A phenylalanine sits on one of the helices of our target, a tetratricopeptide repeat protein from Thermogemmatispora sp., in a site that mixes leucines with polar and charged side chains. Our binder is an antibody Fv. Every structure here is predicted, and every effect comes from comparing computed interfaces, with nothing measured.

The target: QIGIPQIICNILYEYGFVYLEQERFELAEKAFNEMLSFIPEGGQDLIALAQYGLARVAAAKGQLNQALSLARASAKVLELVGYRYAKEVRNWLRSICQD

The starting binder: VH: EVQLVESGGGLVQPKGSLKLSCAASGFTLSDDSMNWVRQAPGKGLEWVARIMSKLLGYVTYYADSVKDRFTISRDDSQSMLYLQMNNLKTEDTAMYYCVRGLFDYWGQGTSVTVSS VL: DIQMTQSPASLSASVGETVTITCRASGNAGFNVAWFQQKQGKSPQLLVYNVFLLEDGVPSRFSGSGSGTQYSLKINSLQPEDFGSYYCQHNKASSVTFGGGTKLEIK

Here is the predicted structure of the unmutated complex.
Amino acid sequence: QIGIPQIICNILYEYGFVYLEQERFELAEKAFNEMLSFIPEGGQDLIALAQYGLARVAAAKGQLNQALSLARASAKVLELVGYRYAKEVRNWLRSICQD
Amino acid sequence: EVQLVESGGGLVQPKGSLKLSCAASGFTLSDDSMNWVRQAPGKGLEWVARIMSKLLGYVTYYADSVKDRFTISRDDSQSMLYLQMNNLKTEDTAMYYCVRGLFDYWGQGTSVTVSS
Amino acid sequence: DIQMTQSPASLSASVGETVTITCRASGNAGFNVAWFQQKQGKSPQLLVYNVFLLEDGVPSRFSGSGSGTQYSLKINSLQPEDFGSYYCQHNKASSVTFGGGTKLEIK
Repeated sequence: QIGIPQIICNILYEYGFVYLEQERFELAEKAFNEMLSFIPEGGQDLIALAQYGLARVAAAKGQLNQALSLARASAKVLELVGYRYAKEVRNWLRSICQD
Repeated sequence: EVQLVESGGGLVQPKGSLKLSCAASGFTLSDDSMNWVRQAPGKGLEWVARIMSKLLGYVTYYADSVKDRFTISRDDSQSMLYLQMNNLKTEDTAMYYCVRGLFDYWGQGTSVTVSS
Repeated sequence: DIQMTQSPASLSASVGETVTITCRASGNAGFNVAWFQQKQGKSPQLLVYNVFLLEDGVPSRFSGSGSGTQYSLKINSLQPEDFGSYYCQHNKASSVTFGGGTKLEIK
């Protein structure tokens, strides 16, 4: 039983980005929000990953202010914990701010 | 446009049974988790049950107050959500809402009264 | 399960005022907090989800904030149509809990 919610979170994260690649933004948003409902207490890194996924969806829907808020929150946490995705999030955030 | 329309409420005696229905339209039901939420007269909101989307295997969850008495189910081909309520108690008296998994859309509710 | 303790239970304010409703979670509620408005005789409507994200169509005078165990809904420049009840929510896959509600009455 230990780790089942984290496994579900990882799967939902992967499906969320597959849906994004397919431009199925409503399904991507649902996947990342479902991910949030499974994150265990203390899972700040998983929250940050879900926030990044939701930022990607918001940007794809033209909701720049929400995308920036989510991506900044995500990057702040990932930088503090040295997570491998921090560079990806920061680079993406820079790209949408340069428009 | 997303619509959720509940039906099947009514007056029922204690220990009786009732089945609520929710007709969903304007979205693909299989893509969403779905909930029932209830509100006793003059009281706050109480979550009752959830059934997960097709992707998540239709897993069900229940509030402790209704566990083993209520069964949530869905028929995605007919765009229907159900709540089978058995062994009803007076404290189950409430307005019952059908709610989409992100809680972004709520039906109008169907009233259930459990009384002798 | 995380219990949400909402305060105040009742609030009176004048049009144009700024009001704040708070929820205390019995444990770290993380990002899984939402706020709902329910007008008399109507179904609840989502205002804010994931702590600070506004649902489409919700006026910008509504804002959410918080982290850990403390969360707030703020309504700037209160309007007559804001009268009603407000509920916070914590949402997990296996358990959803609502605050006890705040009845907002226009003075």

Binder residues carry H: or L: for the heavy or light chain and are numbered sequentially along each; target residues have no prefix. Each mutant is made from the parent, the best design so far.

We begin with L:N28Y in CDR-L1, where L:Asn28 only grazes Glu41. How does this alter the interaction? It leaves the predicted interaction essentially unaltered. The tyrosine rests against Glu41, and H:Arg100 gains a salt bridge to Glu26, but these apparently add little. We keep the parent.

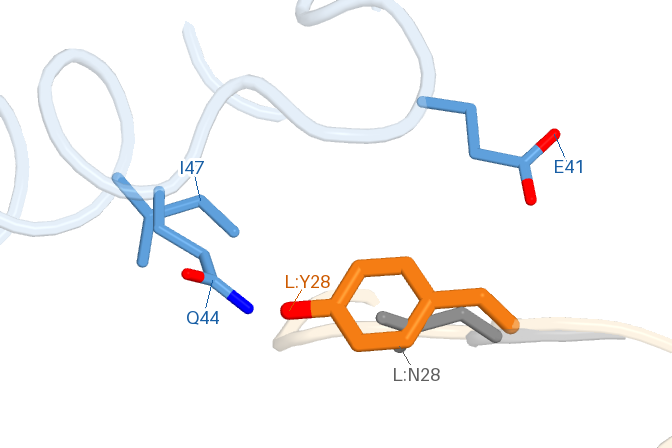
L:N28Y near Glu41, Gln44 and Ile47, with the old side chain gray, the new one orange and target residues blue. Here and below, any dashes link polar atoms that lie close in one sampled model; the text follows the consensus of the predictions, so the two can differ.

L:G30E puts a side chain on L:Gly30, which brushes Ile47. Does binding go down? No, in the model it stays level. The glutamate lies against Ile47 and hydrogen-bonds to the Gly42 backbone, while L:Asn32 loses its packing with Leu36. Gain and loss may cancel, and the parent stays.

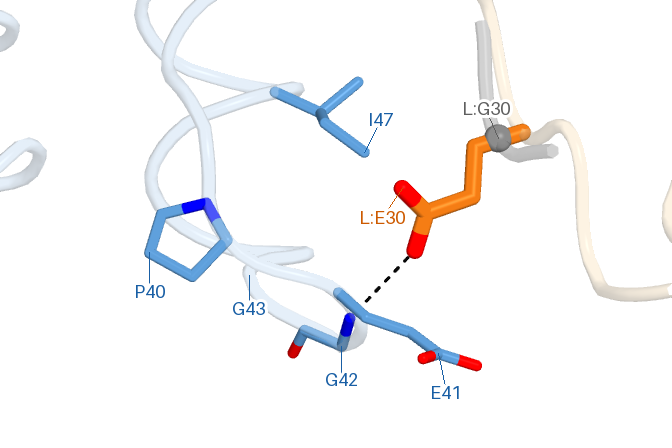
L:G30E beside Ile47 and the target stretch from Pro40 to Gly43.

In CDR-L2, L:L53Y replaces a leucine lying against Gln66 and Leu70. In which direction does binding move? In neither, by the prediction. Tyrosine keeps both contacts and hydrogen-bonds to Ser69, and L:Tyr49 gains a bond to Gln66. Such bonds may merely replace bonds to water. The leucine remains.

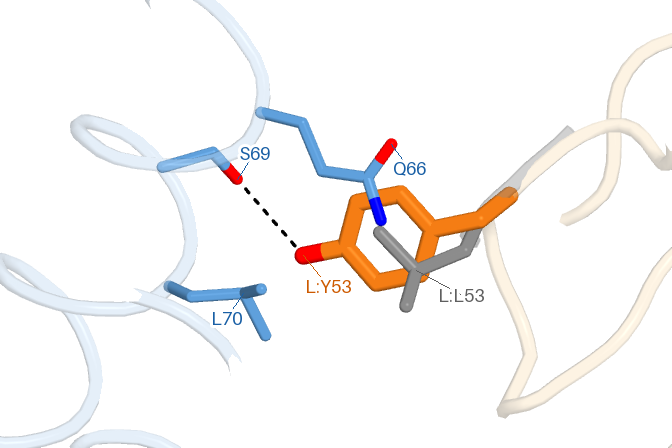
L:L53Y with Gln66, Ser69 and Leu70.

Next door, L:F52W enlarges a ring that sits on Ser69 and Leu70. Would you call this affinity-enhancing, reducing or neutral? Enhancing, as computed. Tryptophan meets the same residues, so the contacts alone do not explain the gain, though a broader ring may cover them better. This mutant becomes the parent.

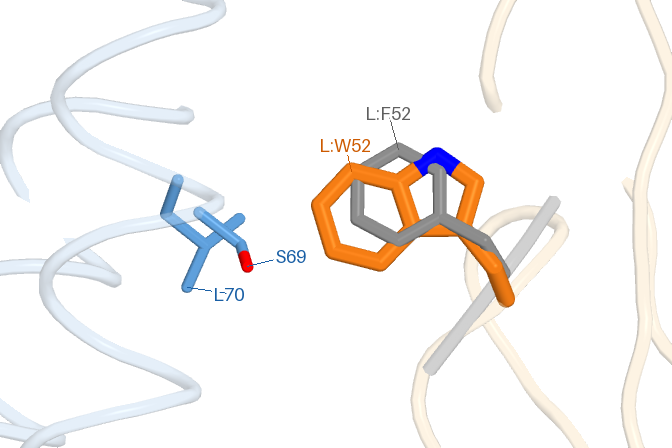
L:F52W with Ser69 and Leu70.

L:L53N puts a small amide in place of the leucine on Gln66 and Leu70. Would that make the binder better or worse? Far worse, the model says, so we keep leucine. Asparagine leaves Leu70 and hardly reaches Gln66. Since tyrosine is tolerated, this position probably needs enough nonpolar surface to cover Leu70.

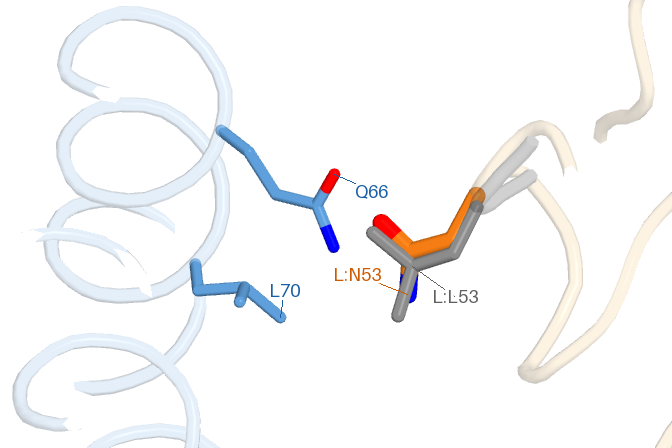
L:L53N with Gln66 and Leu70.

L:Y49F removes the hydroxyl from a framework tyrosine that hydrogen-bonds to Glu29. Does the binder hold on any differently? Not really; its predicted hold is about the same. Phenylalanine makes no lasting target contact, which suggests that the bond is worth little. The parent is unchanged.

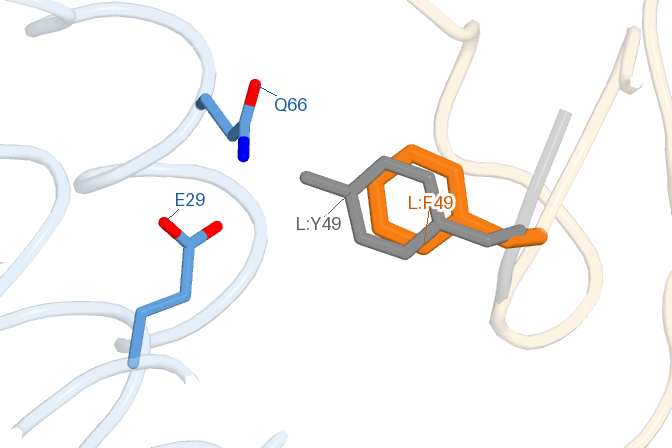
L:Y49F with Glu29 and Gln66.

Over in CDR-H2, H:S53Y replaces a serine in faint contact with Glu34. What happens to the interaction? It is predicted to diminish, and serine stays. Tyrosine does press against Glu34, so the contacts give no clear cause. Perhaps the ring crowds a carboxylate that already partners H:Ser33.

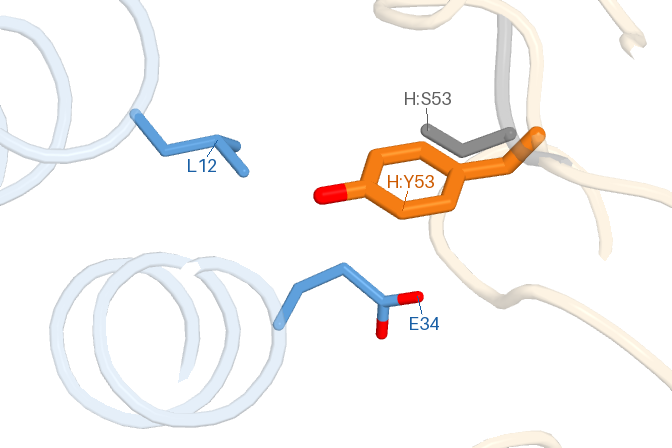
H:S53Y with Leu12 and Glu34.

Now take H:L102A together with L:F31Q. In CDR-H3, H:Leu102 lies along Lys30 and Asn33, while L:Phe31 nestles against Leu36, Gln51 and Leu70. Does binding go down? Yes, modelled binding falls, and neither mutation is kept. Alanine has no stable contact, glutamine rests only on Ile47, and L:Asn32 stops packing against Leu36. Lost hydrophobic surface is a likely cause, but we cannot divide the blame.

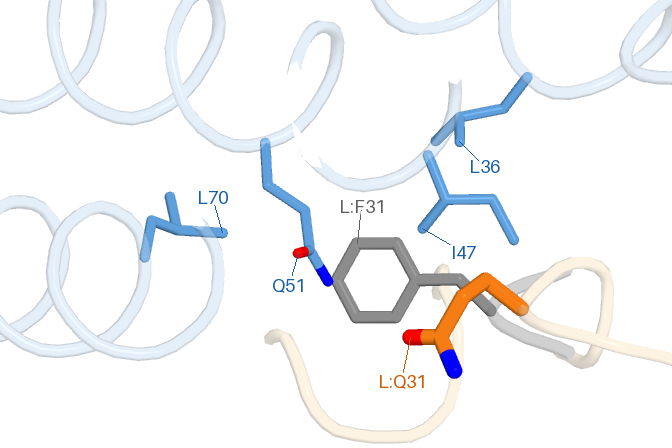
L:F31Q with Leu36, Ile47, Gln51 and Leu70.

H:D31P comes paired with L:N32Y. H:Asp31 touches Leu27, and L:Asn32 sits against Leu36 and hydrogen-bonds to its backbone. Which way does binding move? Steeply downward in the prediction, so the parent stands. The model cannot place this mutant reliably, leaving no contacts to read. Proline might distort CDR-H1, or tyrosine might be too large beside Leu36.

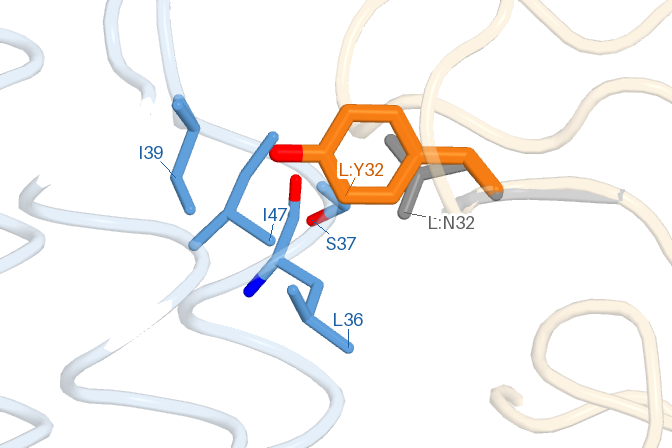
L:N32Y laid onto the parent's pose, with Leu36, Ser37, Ile39 and Ile47.

Consider H:L102Q with L:E55A. The leucine contacts Lys30 and Asn33, whereas L:Glu55 has no regular partner on the target. Is the pair enhancing, reducing or neutral? It enhances predicted affinity, and both mutations enter the parent. Glutamine only skims Lys30 and Asn33. Elsewhere H:Arg100 forms a salt bridge with Glu26, L:Lys92 settles against Ser37, and L:Asn32 loses its Leu36 packing. An amide may suit these polar neighbours, or removing the glutamate may help near an acidic stretch of the target; neither mutation is tested alone.

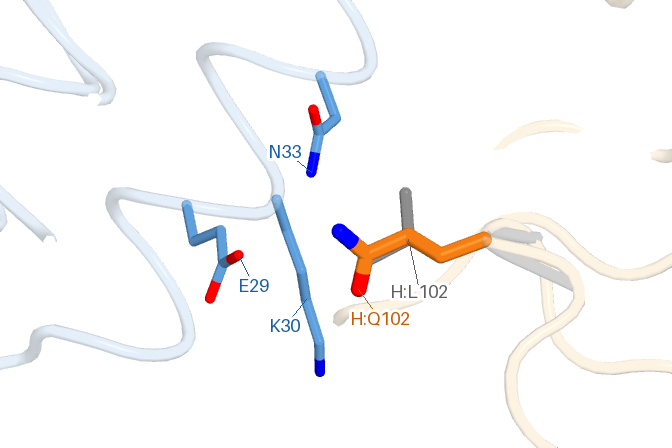
H:L102Q with Glu29, Lys30 and Asn33.

Another mutant combines H:L55I and L:A93D. H:Leu55 leans on Tyr15, while L:Ala93 in CDR-L3 fits against Ser37 and Phe38, with a backbone-to-backbone hydrogen bond to Ser37. Would you expect better binding or worse? Much worse is the prediction, with no trustworthy pose, and we keep the parent. Aspartate may force a charge into a snug spot, although the different branching of isoleucine could also matter.

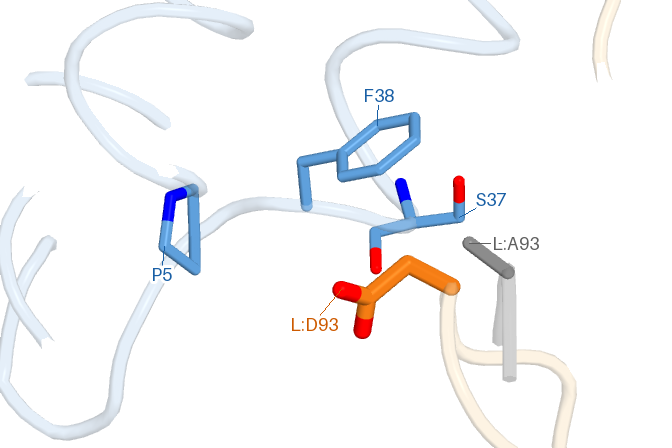
L:A93D with Pro5, Ser37 and Phe38.

L:N32T replaces an asparagine that, in this parent, offers just its hydrogen bond to the Leu36 backbone. Does the grip change? Yes, the binder is predicted to hold on better, giving us a new parent. Threonine trades the bond for packing against Leu36, plausibly through its methyl group. L:Asn28 gains a backbone hydrogen bond with Glu41, while H:Arg100 lets go of Glu26 and L:Lys92 of Ser37 and the Ile39 backbone, so those contacts seem dispensable.

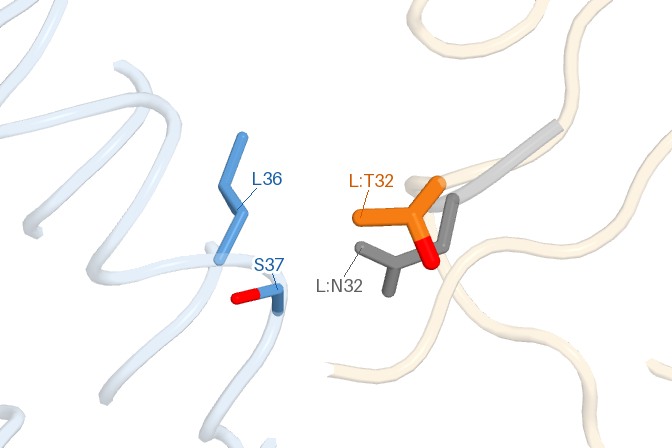
L:N32T with Leu36 and Ser37.

With H:L55P and L:N91D, we change the leucine on Tyr15 and an asparagine that just reaches Ser37. How is the interaction altered? It is greatly diminished in the model, and the pair is dropped. Proline loses steady contact with the target, while aspartate remains at the edge of Ser37. Uncovering Tyr15 is a plausible cause, but a bent loop or the new charge may contribute.

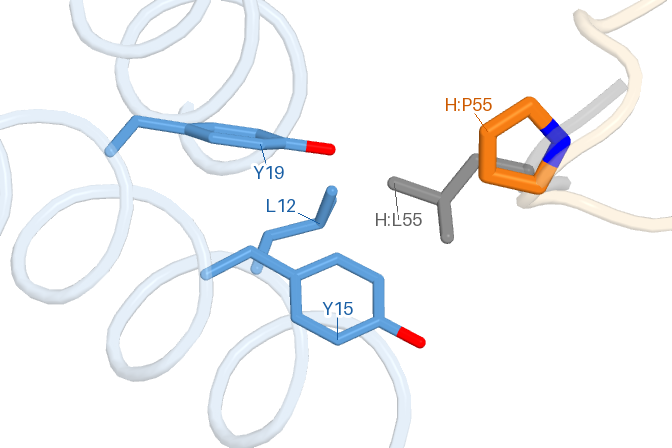
H:L55P with Leu12, Tyr15 and Tyr19.

H:Q102L and L:N50T both concern Asn33, which H:Gln102 now lies against and L:Asn50 hydrogen-bonds to. Does binding drop? Yes, predicted binding drops sharply, no dependable pose emerges, and the parent stays. Earlier parents dock with H:Leu102, so suspicion falls on losing L:Asn50, though this pair cannot prove it.

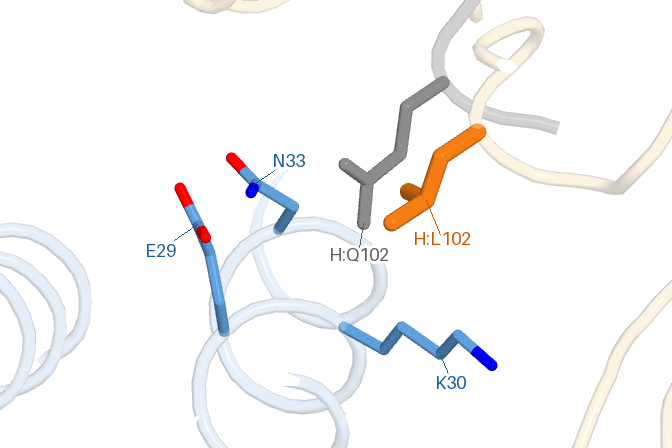
H:Q102L with Glu29, Lys30 and Asn33.

Now look at H:D32M with H:L56V. H:Asp32 makes a salt bridge with Lys30, and H:Leu56 spans Leu12, Glu34 and Phe38. In which direction does binding go? Downward, as computed, so neither is adopted. Methionine touches Glu26 and Lys30 but cannot pair charges, and the shorter valine reaches only Leu12. H:Arg100 regains Glu26, while L:Asn28 loses Glu41. The missing Lys30 bridge, the reduced packing or both could be responsible.

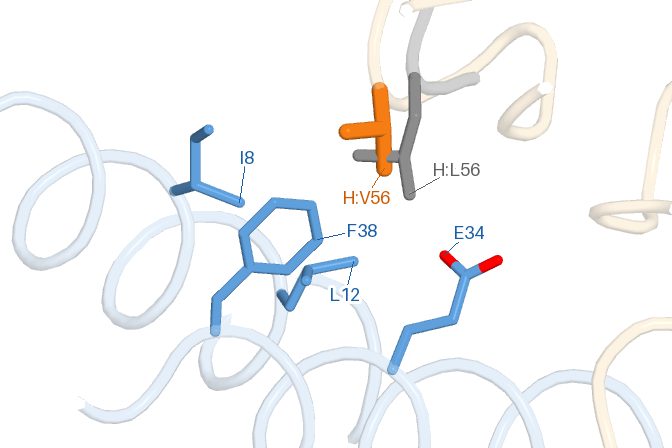
H:L56V with Ile8, Leu12, Glu34 and Phe38.

The best design therefore carries L:F52W, H:L102Q, L:E55A and L:N32T. Its interface is confidently modelled, and it is predicted to bind far better than the start.

Its sequence: VH: EVQLVESGGGLVQPKGSLKLSCAASGFTLSDDSMNWVRQAPGKGLEWVARIMSKLLGYVTYYADSVKDRFTISRDDSQSMLYLQMNNLKTEDTAMYYCVRGQFDYWGQGTSVTVSS VL: DIQMTQSPASLSASVGETVTITCRASGNAGFTVAWFQQKQGKSPQLLVYNVWLLADGVPSRFSGSGSGTQYSLKINSLQPEDFGSYYCQHNKASSVTFGGGTKLEIK

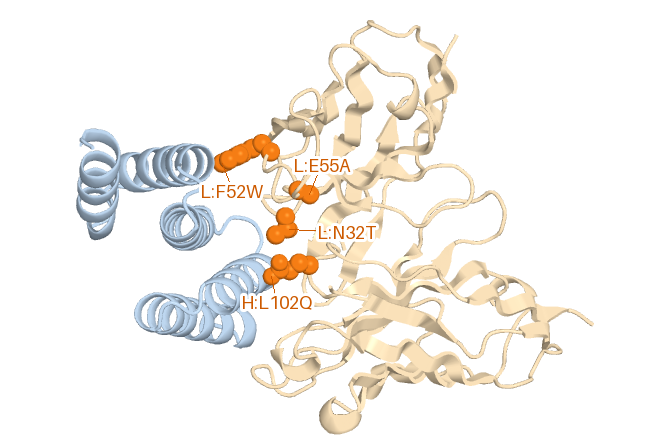
The whole final complex, with the target pale blue, the binder pale orange and side chains that differ from the start as orange spheres.

So what does this target want? The predictions favor nonpolar cover for two patches. On one, L:Phe31 meets Leu36, Ile47, Gln51 and Leu70, a compact L:Thr32 fits against Leu36, and L:Leu53, or a tyrosine there, covers Gln66 and Leu70. Beside them a large aromatic is preferred, L:Trp52, which rests on Ala73 in the final model. On the other patch, H:Met52, H:Leu56 and the small L:Ala93 surround Phe38, with H:Leu55 on Tyr15.

Along the polar stretch, the favored design pairs H:Asp32 with Lys30, H:Ser33 with Glu34, and the amides L:Asn50 and H:Gln102 with Asn33. Remember that many of these positions are tested only in pairs, and some not at all.

The predictions argue against a small polar replacement for L:Leu53 or a bulky ring at H:Ser53. More tentatively, they disfavor prolines in the heavy-chain contact loops, aspartates in CDR-L3 near Ser37, and a large ring in place of L:Thr32. Extra hydrogen bonds at the margins bring little predicted benefit; close, well-sized packing appears to count for more.